# Reshaping an antibody interface against CspD

The target is the bacterial cold shock-like protein CspD: MATGKVKWFNNAKGFGFIVPDDMKEEQDVFAHYSTITMDGYRTLKAGQEVEFDLTEGPKGLHATNIKLPGQVK

The starting binder is an antibody Fv: VH: EVQLVQSGAEVKKPGESLKISCKGSGYDTTIYEIGWVRQMPGKGLEWMGDILILMDLTDYSEKFKVQVTISADKSISTAYLQWSSLKASDTAMYYCARTNNEIGDALDYWGQGTLVTVSS VL: DIVMTQTPLSLSVTPGQPASISCRSSQSLIDSGGNKNLHWYLQKPGQSPQLLIYEISNRFEGVPDRFSGSGSGTDFTLKISRVEAEDVGVYYCMQTRQLPYTFGQGTKVEIK

Computed backbone of the complex, before any changes:
């Protein structure tokens, strides 16, 4: 499980990018609204802190199981 | 400096195919979207769709979804707009523009435009 | 689709005088996250469009402070405090609240 900060998230399109806290390469990680697991609306906001699982897909790194810190303790 | 450079003007006949390009530079082209905007002669602006180059994710206006294909080549930072069979009604100026998601998907930098003329 | 309606469609202005352009959307452009999904562009004669104002009221880099944007919900205004010759062209509002993104029909500003 990783932590990071939402760079931007497009509500109309349902995707955006997260900047992981500890990655040296400043590699932005793709986030799709369908992988947001927190209660309520499946949206993110720029600057929002999140927890997520880092997954490597065919097009690069993406986030899964995205949630607010402590949301699902 | 952010730059979007489009391929040159095209003169085509109905039924021909066409692929026009938009090459971005001066920014991280993989994490930004490139949108396509049509302007018919003497008319306003119409958003056609866009592509997130990194993920090859496209969104289309339904009006254009069956008429064009939007694609990209990540390795050369280039987005494409493609017709399989042009019609005279496709005659227009076509702009690409960078969608800046950090400022609400405003189209912050625009290419110079590609004039497509389709006539017999 | 969200319909964007601009008024007037044409505006003739004496240099140095103010101009005001209205844009109305068929739905609110403020989303649940509070994002302001309305932008303004200028297309000068023979040129590509350029971004003037993003998110209702923020001037883009290099845009003179005589341009200002305001509005809320469904009603938006672009103002030019003193029109200069270089301000001629067609002004468009654009919504990015939902797909497909849509423009207003444009307002042509000319010097009389």
């Amino acid at each position: 499980m990783a932590t990071g900060k939402v760079k931007w998230f497009n509500n109309a399109k349902g995707f955006g990018f997260i900047v992981p806290d500890d990655m040296k390469e400043e590699q932005d990680v793709f986030a799709h609204y369908s992988t947001i697991t927190m209660d309520g609306y499946r949206t993110l906001k720029a600057g929002q802190e999140v927890e997520f699982d880092l997954t490597e897909g065919p097009k690069g790194l993406h986030a899964t199981n995205i949630k607010l810190p402590g949301q699902v303790k | 400096e952010v730059q979007l450079v489009q391929s040159g003007a095209e003169v085509k006949k109905p039924g021909e195919s066409l692929k026009i390009s938009c090459k971005g530079s001066g920014y991280d082209t993989t994490i930004y979207e490139i949108g396509w905007v049509r302007q018919m002669p003497g008319k306003g602006l119409e958003w056609m769709g866009d592509i997130l180059i990194l993920m090859d994710l496209t969104d289309y206006s339904e009006k254009f979804k069956v008429q064009v294909t939007i694609s990209a080549d990540k390795s050369i930072s280039t987005a494409y707009l493609q017709w399989s069979s042009l019609k005279a009604s496709d005659t227009a100026m076509y702009y690409c523009a960078r969608t800046n998601n950090e400022i609400g998907d405003a189209l912050d930098y625009w290419g110079q435009g590609t004039l497509v003329t389709v006539s017999s | 689709d969200i319909v964007m309606t601009q008024t007037p469609l044409s505006l003739s202005v004496t240099p140095g005088q103010p101009a005001s352009i209205s844009c109305r959307s068929s739905q609110s452009l403020i989303d649940s996250g509070g994002n302001k999904n309305l932008h303004w562009y200028l297309q000068k004669p023979g040129q590509s469009p350029q971004l003037l104002i993003y998110e209702i009221s923020n001037r883009f880099e290099g845009v003179p402070d005589r341009f200002s944007g305001s509005g809320s919900g469904t009603d938006f205004t672009l103002k030019i405090s003193r029109v200069e010759a270089e301000d001629v062209g067609v002004y468009y509002c654009m919504q990015t609240r939902q797909l497909p993104y849509t423009f207003g029909q444009g307002t042509k500003v000319e010097i009389k």

Binder residues are marked HC (heavy chain) or LC (light chain) and numbered sequentially along each chain. All structures and binding effects here are predicted by computer, and none is measured.

The site combines an aromatic face on the target's strands (W8, F15, F17 and F30) with polar neighbors such as N10 and K13. HC I31, L52, L54, M55 and L57 cover the phenylalanines, while HC E33, D50 and D105 form salt bridges with target K13. Each mutant is compared with the parent, the best design so far.

Mutant 1 pairs HC M55->T with HC N101->H. The methionine lies against target F30 and K59, with a backbone hydrogen bond to the latter, and the asparagine touches target W8. The pair comes out behind in the prediction and is dropped. No reliable bound structure emerges to show which swap is responsible.

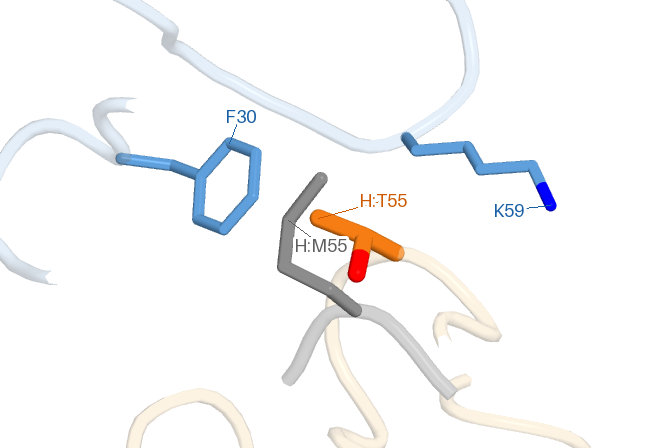
HC M55->T beside target F30 and K59, with the old side chain gray, the new one orange and target residues blue. In every panel, a dashed line is a polar contact in that particular model; the description keeps to bonds found in a majority of the models.

Mutant 2 combines HC D59->Y and LC N35->R. The aspartate rests against target K13, while the asparagine only grazes target N11. Predicted affinity hardly moves, so the parent stays. The tyrosine contacts target K13 and F15 and hydrogen-bonds to the K13 backbone, and the arginine brushes target N10. However, HC L52 loses target F17 and HC L57 loses F15, so gains and losses may cancel.

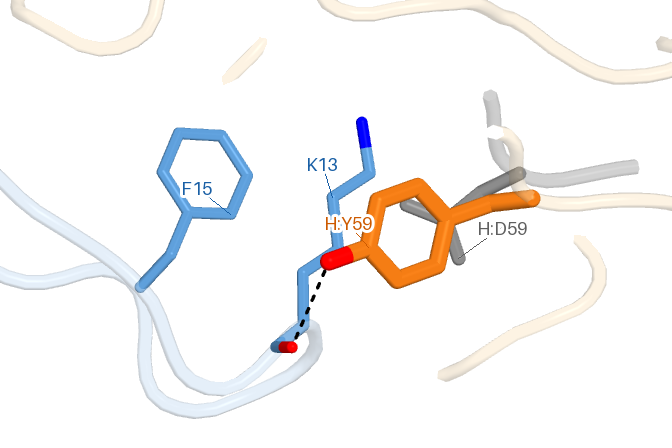
HC D59->Y with target K13 and F15.

Mutant 3 makes one swap, HC I31->Y, in CDR-H1, where the isoleucine meets target F17 and D28. It is predicted to stabilize the complex and becomes the parent. The tyrosine touches the same two residues. Its aromatic ring and polar tip may better suit this border between a phenylalanine and an acid.

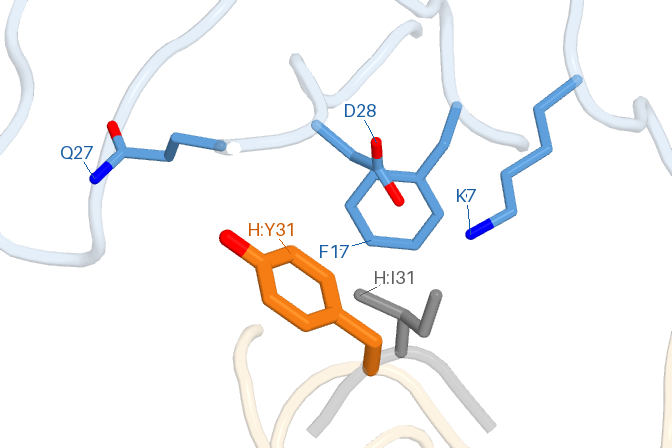
HC I31->Y among target K7, F17, Q27 and D28.

Mutant 4 carries LC L99->D, replacing a CDR-L3 leucine that leans on target K13. Predicted affinity decreases, and the leucine stays. The aspartate scarcely reaches K13, and HC D105 loses its salt bridge. Lysine has a long hydrocarbon stem, so nonpolar cover probably serves better here than another negative charge.

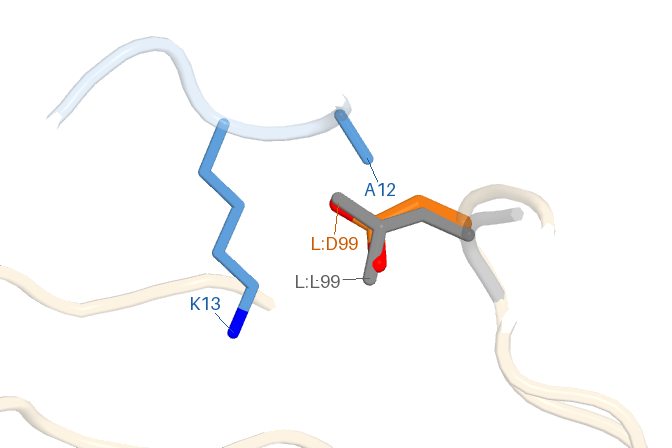
LC L99->D near target A12 and K13.

Mutant 5 changes CDR-H2 twice, with HC L52->M and HC D59->R. The leucine spans target F15, F17 and F30, and the aspartate adjoins target K13. This mutant is far inferior by the score and is discarded. It yields no trustworthy structure. Repulsion between arginine and K13 is plausible, as is a poorer fit for methionine, but the effects cannot be separated.

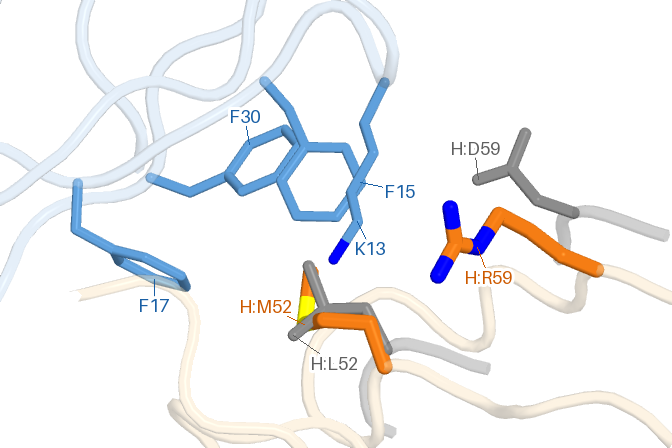
HC L52->M and HC D59->R with target K13, F15, F17 and F30.

Mutant 6 joins HC E33->I to HC N101->Y. The glutamate contacts target F15 and forms a salt bridge with K13, while the asparagine sits against target W8. Together the swaps are predicted to destabilize the complex, and neither is kept. Both new side chains keep those neighbors, but K13 loses its bridges to HC positions 33 and 105 and its contact with LC L99. A new bridge from HC D59 may be too little compensation.

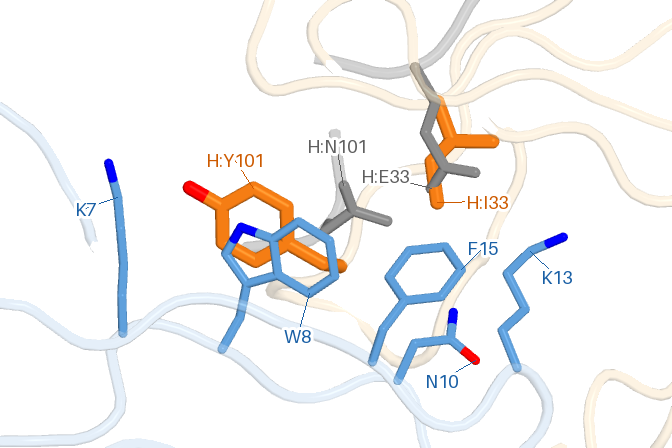
HC E33->I and HC N101->Y with target K7, W8, N10, K13 and F15.

Mutant 7 introduces HC Y31->W and LC Y101->F. The first tyrosine touches target F17 and D28, and the second flanks target K13 and hydrogen-bonds to N10. Predicted affinity decreases sharply, so both tyrosines remain. The bound arrangement is uncertain. Phenylalanine lacks a hydrogen-bonding hydroxyl and tryptophan may be too bulky, so either could contribute.

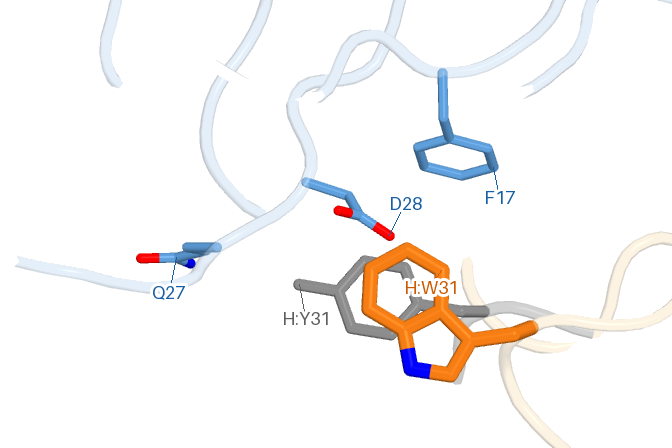
HC Y31->W beside target F17, Q27 and D28.

Mutant 8 has HC D56->H and HC D59->E. The first aspartate skims target K59, and the second contacts target K13. The prediction puts it about level with the parent, which stays. Contacts are essentially unchanged, consistent with one peripheral swap and one that preserves charge.

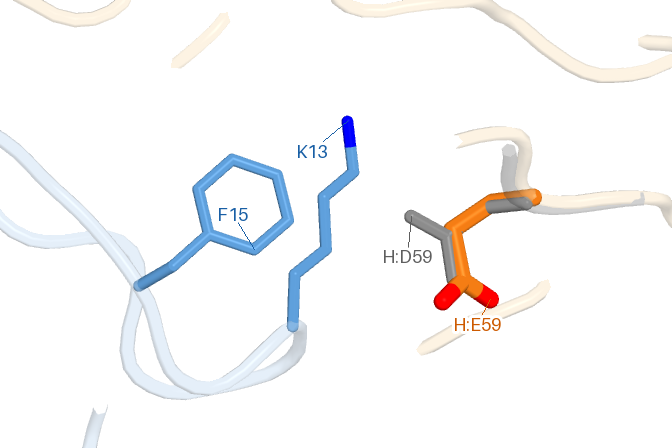
HC D59->E next to target K13 and F15.

Mutant 9 couples HC L54->E with HC N101->Y, replacing residues that touch target F17 and W8, respectively. It comes out far behind in the prediction and is set aside. With no dependable structure, the cause is open. Glutamate may be unwelcome near target F17 and the acidic D28, though the same tyrosine also appears in mutant 6.

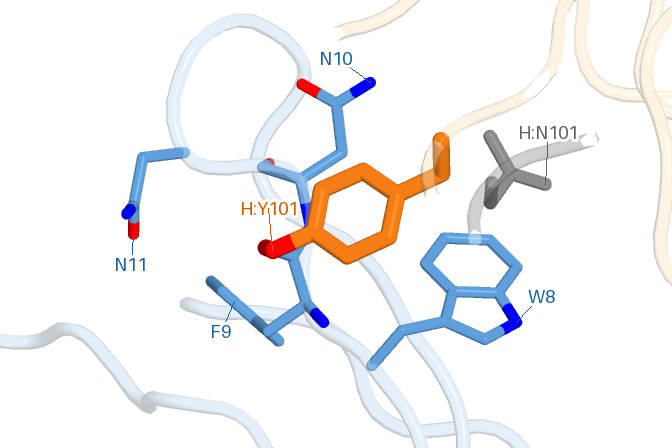
HC N101->Y with target W8, F9, N10 and N11.

Mutant 10 makes HC L54->R alone, at the CDR-H2 leucine touching target F17. Predicted affinity is about the same, and the parent is retained. Arginine keeps that contact and hydrogen-bonds to target Q27 and the backbones of D28, K59 and L61. The cost of immobilizing a flexible, charged side chain and stripping away its water may offset those bonds.

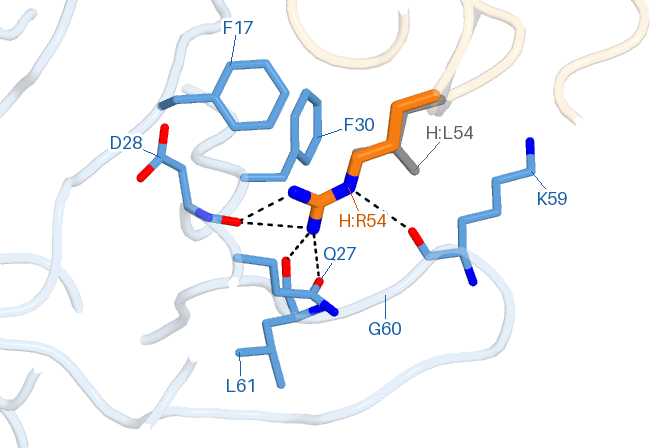
HC L54->R among target F17, Q27, D28, K59 and L61.

Mutant 11 combines HC L54->T with HC D105->I. The leucine meets target F17, while the CDR-H3 aspartate hydrogen-bonds to target N10 and pairs with K13. The result is superior by the score, and both swaps carry forward. Threonine still touches F17, and isoleucine settles against N10. HC D59 gains a salt bridge to K13 and HC N101 a hydrogen bond to N10, although HC E33 loses target F15 and HC L52 loses F30. Other residues seem to inherit the aspartate's polar duties, but neither swap can be credited alone.

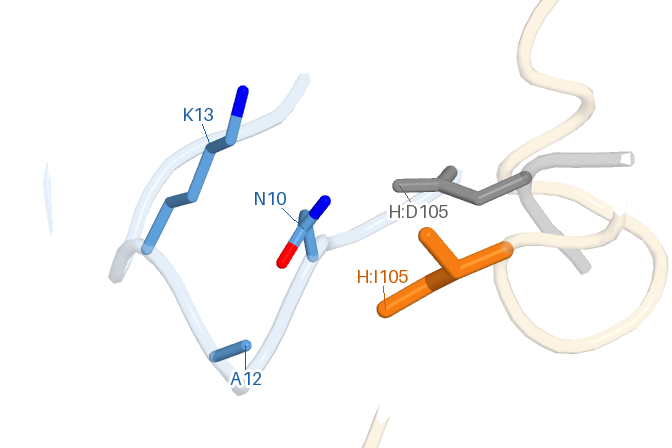
HC D105->I beside target N10, A12 and K13.

Mutant 12 uses HC D50->E to lengthen an acid that forms a salt bridge with target K13. It is inferior by the score, so the aspartate stays. Glutamate keeps the bridge and adds packing against K13, so the contacts do not explain the result. The extra carbon may crowd the site.

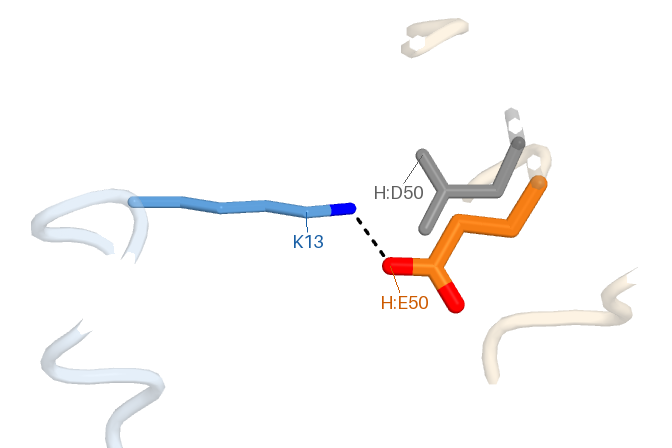
HC D50->E with target K13.

Mutant 13 brings together HC T54->R and LC G33->S. The threonine contacts target F17, and the CDR-L1 glycine is just within reach of target K45. Predicted affinity increases, making this the parent. Arginine forms the same hydrogen bonds as in mutant 10, while LC S33 and LC D31 both hydrogen-bond to target N11. HC E33 and L52 also regain target F15 and F30. Since arginine only matched leucine earlier, the N11 bonds may matter, but the swaps are not separated in this background.

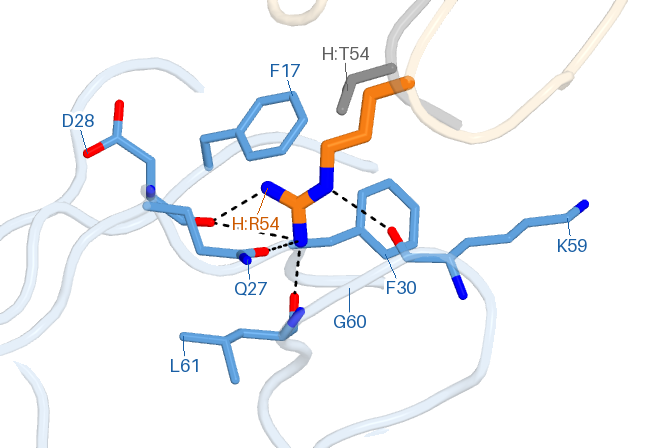
HC T54->R among target F17, Q27, D28, K59 and L61.

Mutant 14 carries HC R54->H. The arginine lies on target F17 and hydrogen-bonds to Q27 and the backbones of D28, K59 and L61. The swap comes out behind in the prediction and is dropped. Histidine keeps only F17, and HC E33 and L52 again lose target F15 and F30. It probably lacks the reach to repay its polarity with hydrogen bonds.

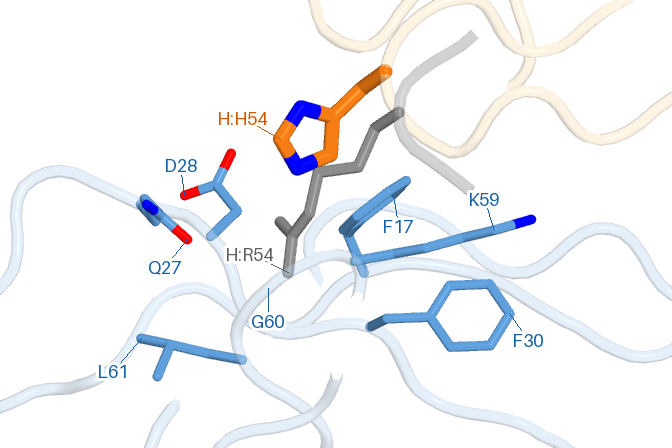
HC R54->H among target F17, Q27, D28, K59 and L61.

Mutant 15 makes HC M55->Y, where methionine contacts target F30 and K59 and has a backbone hydrogen bond to K59. The swap is predicted to destabilize the complex, and the parent stands. Tyrosine keeps those interactions, reaches target F17 and H62, and hydrogen-bonds to the L61 backbone. Yet HC Y31 loses a hydrogen bond to the target D28 backbone, and HC E33 and L52 lose target F15 and F30. The ring seems to gain contacts at its neighbors' expense.

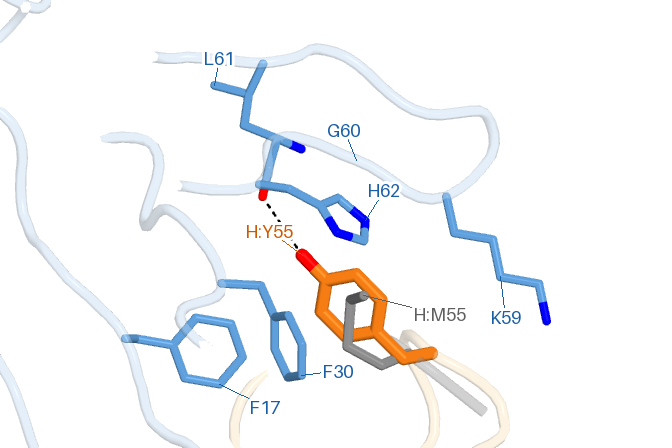
HC M55->Y with target F17, F30, K59, L61 and H62.

The best design overall is mutant 13: VH: EVQLVQSGAEVKKPGESLKISCKGSGYDTTYYEIGWVRQMPGKGLEWMGDILIRMDLTDYSEKFKVQVTISADKSISTAYLQWSSLKASDTAMYYCARTNNEIGIALDYWGQGTLVTVSS VL: DIVMTQTPLSLSVTPGQPASISCRSSQSLIDSSGNKNLHWYLQKPGQSPQLLIYEISNRFEGVPDRFSGSGSGTDFTLKISRVEAEDVGVYYCMQTRQLPYTFGQGTKVEIK

It differs from the start by HC I31->Y, HC L54->R, HC D105->I and LC G33->S. It comes out far ahead of the start in the prediction, with moderate confidence in the modelled interface.

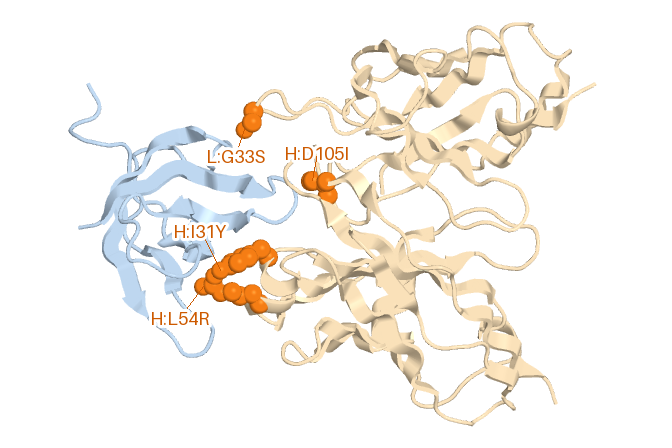
The final complex, with the target pale blue, the binder pale orange and side chains that differ from the start as orange spheres.

Against CspD, the predictions favor nonpolar cover for the target's phenylalanines from HC L52, M55 and L57, with tyrosine at HC 31 as the clearest single gain. Around target K13, they favor acids at HC E33, D50 and D59 alongside the nonpolar LC L99, although HC 59 tolerates some variation and HC 105 can be isoleucine. Polar side chains complete the interface: HC R54 reaches target Q27 and nearby backbone, HC N101 and LC Y101 bond to target N10, and LC D31 and S33 bond to target N11.

The predictions argue against aspartate at LC 99, a longer acid at HC 50, histidine in place of HC R54 and tyrosine at HC 55. Rings at HC 101, beside target W8, are also suspect, though they appear only in paired swaps. Added contacts alone do not ensure higher predicted affinity, so weigh each against what the neighboring residues lose.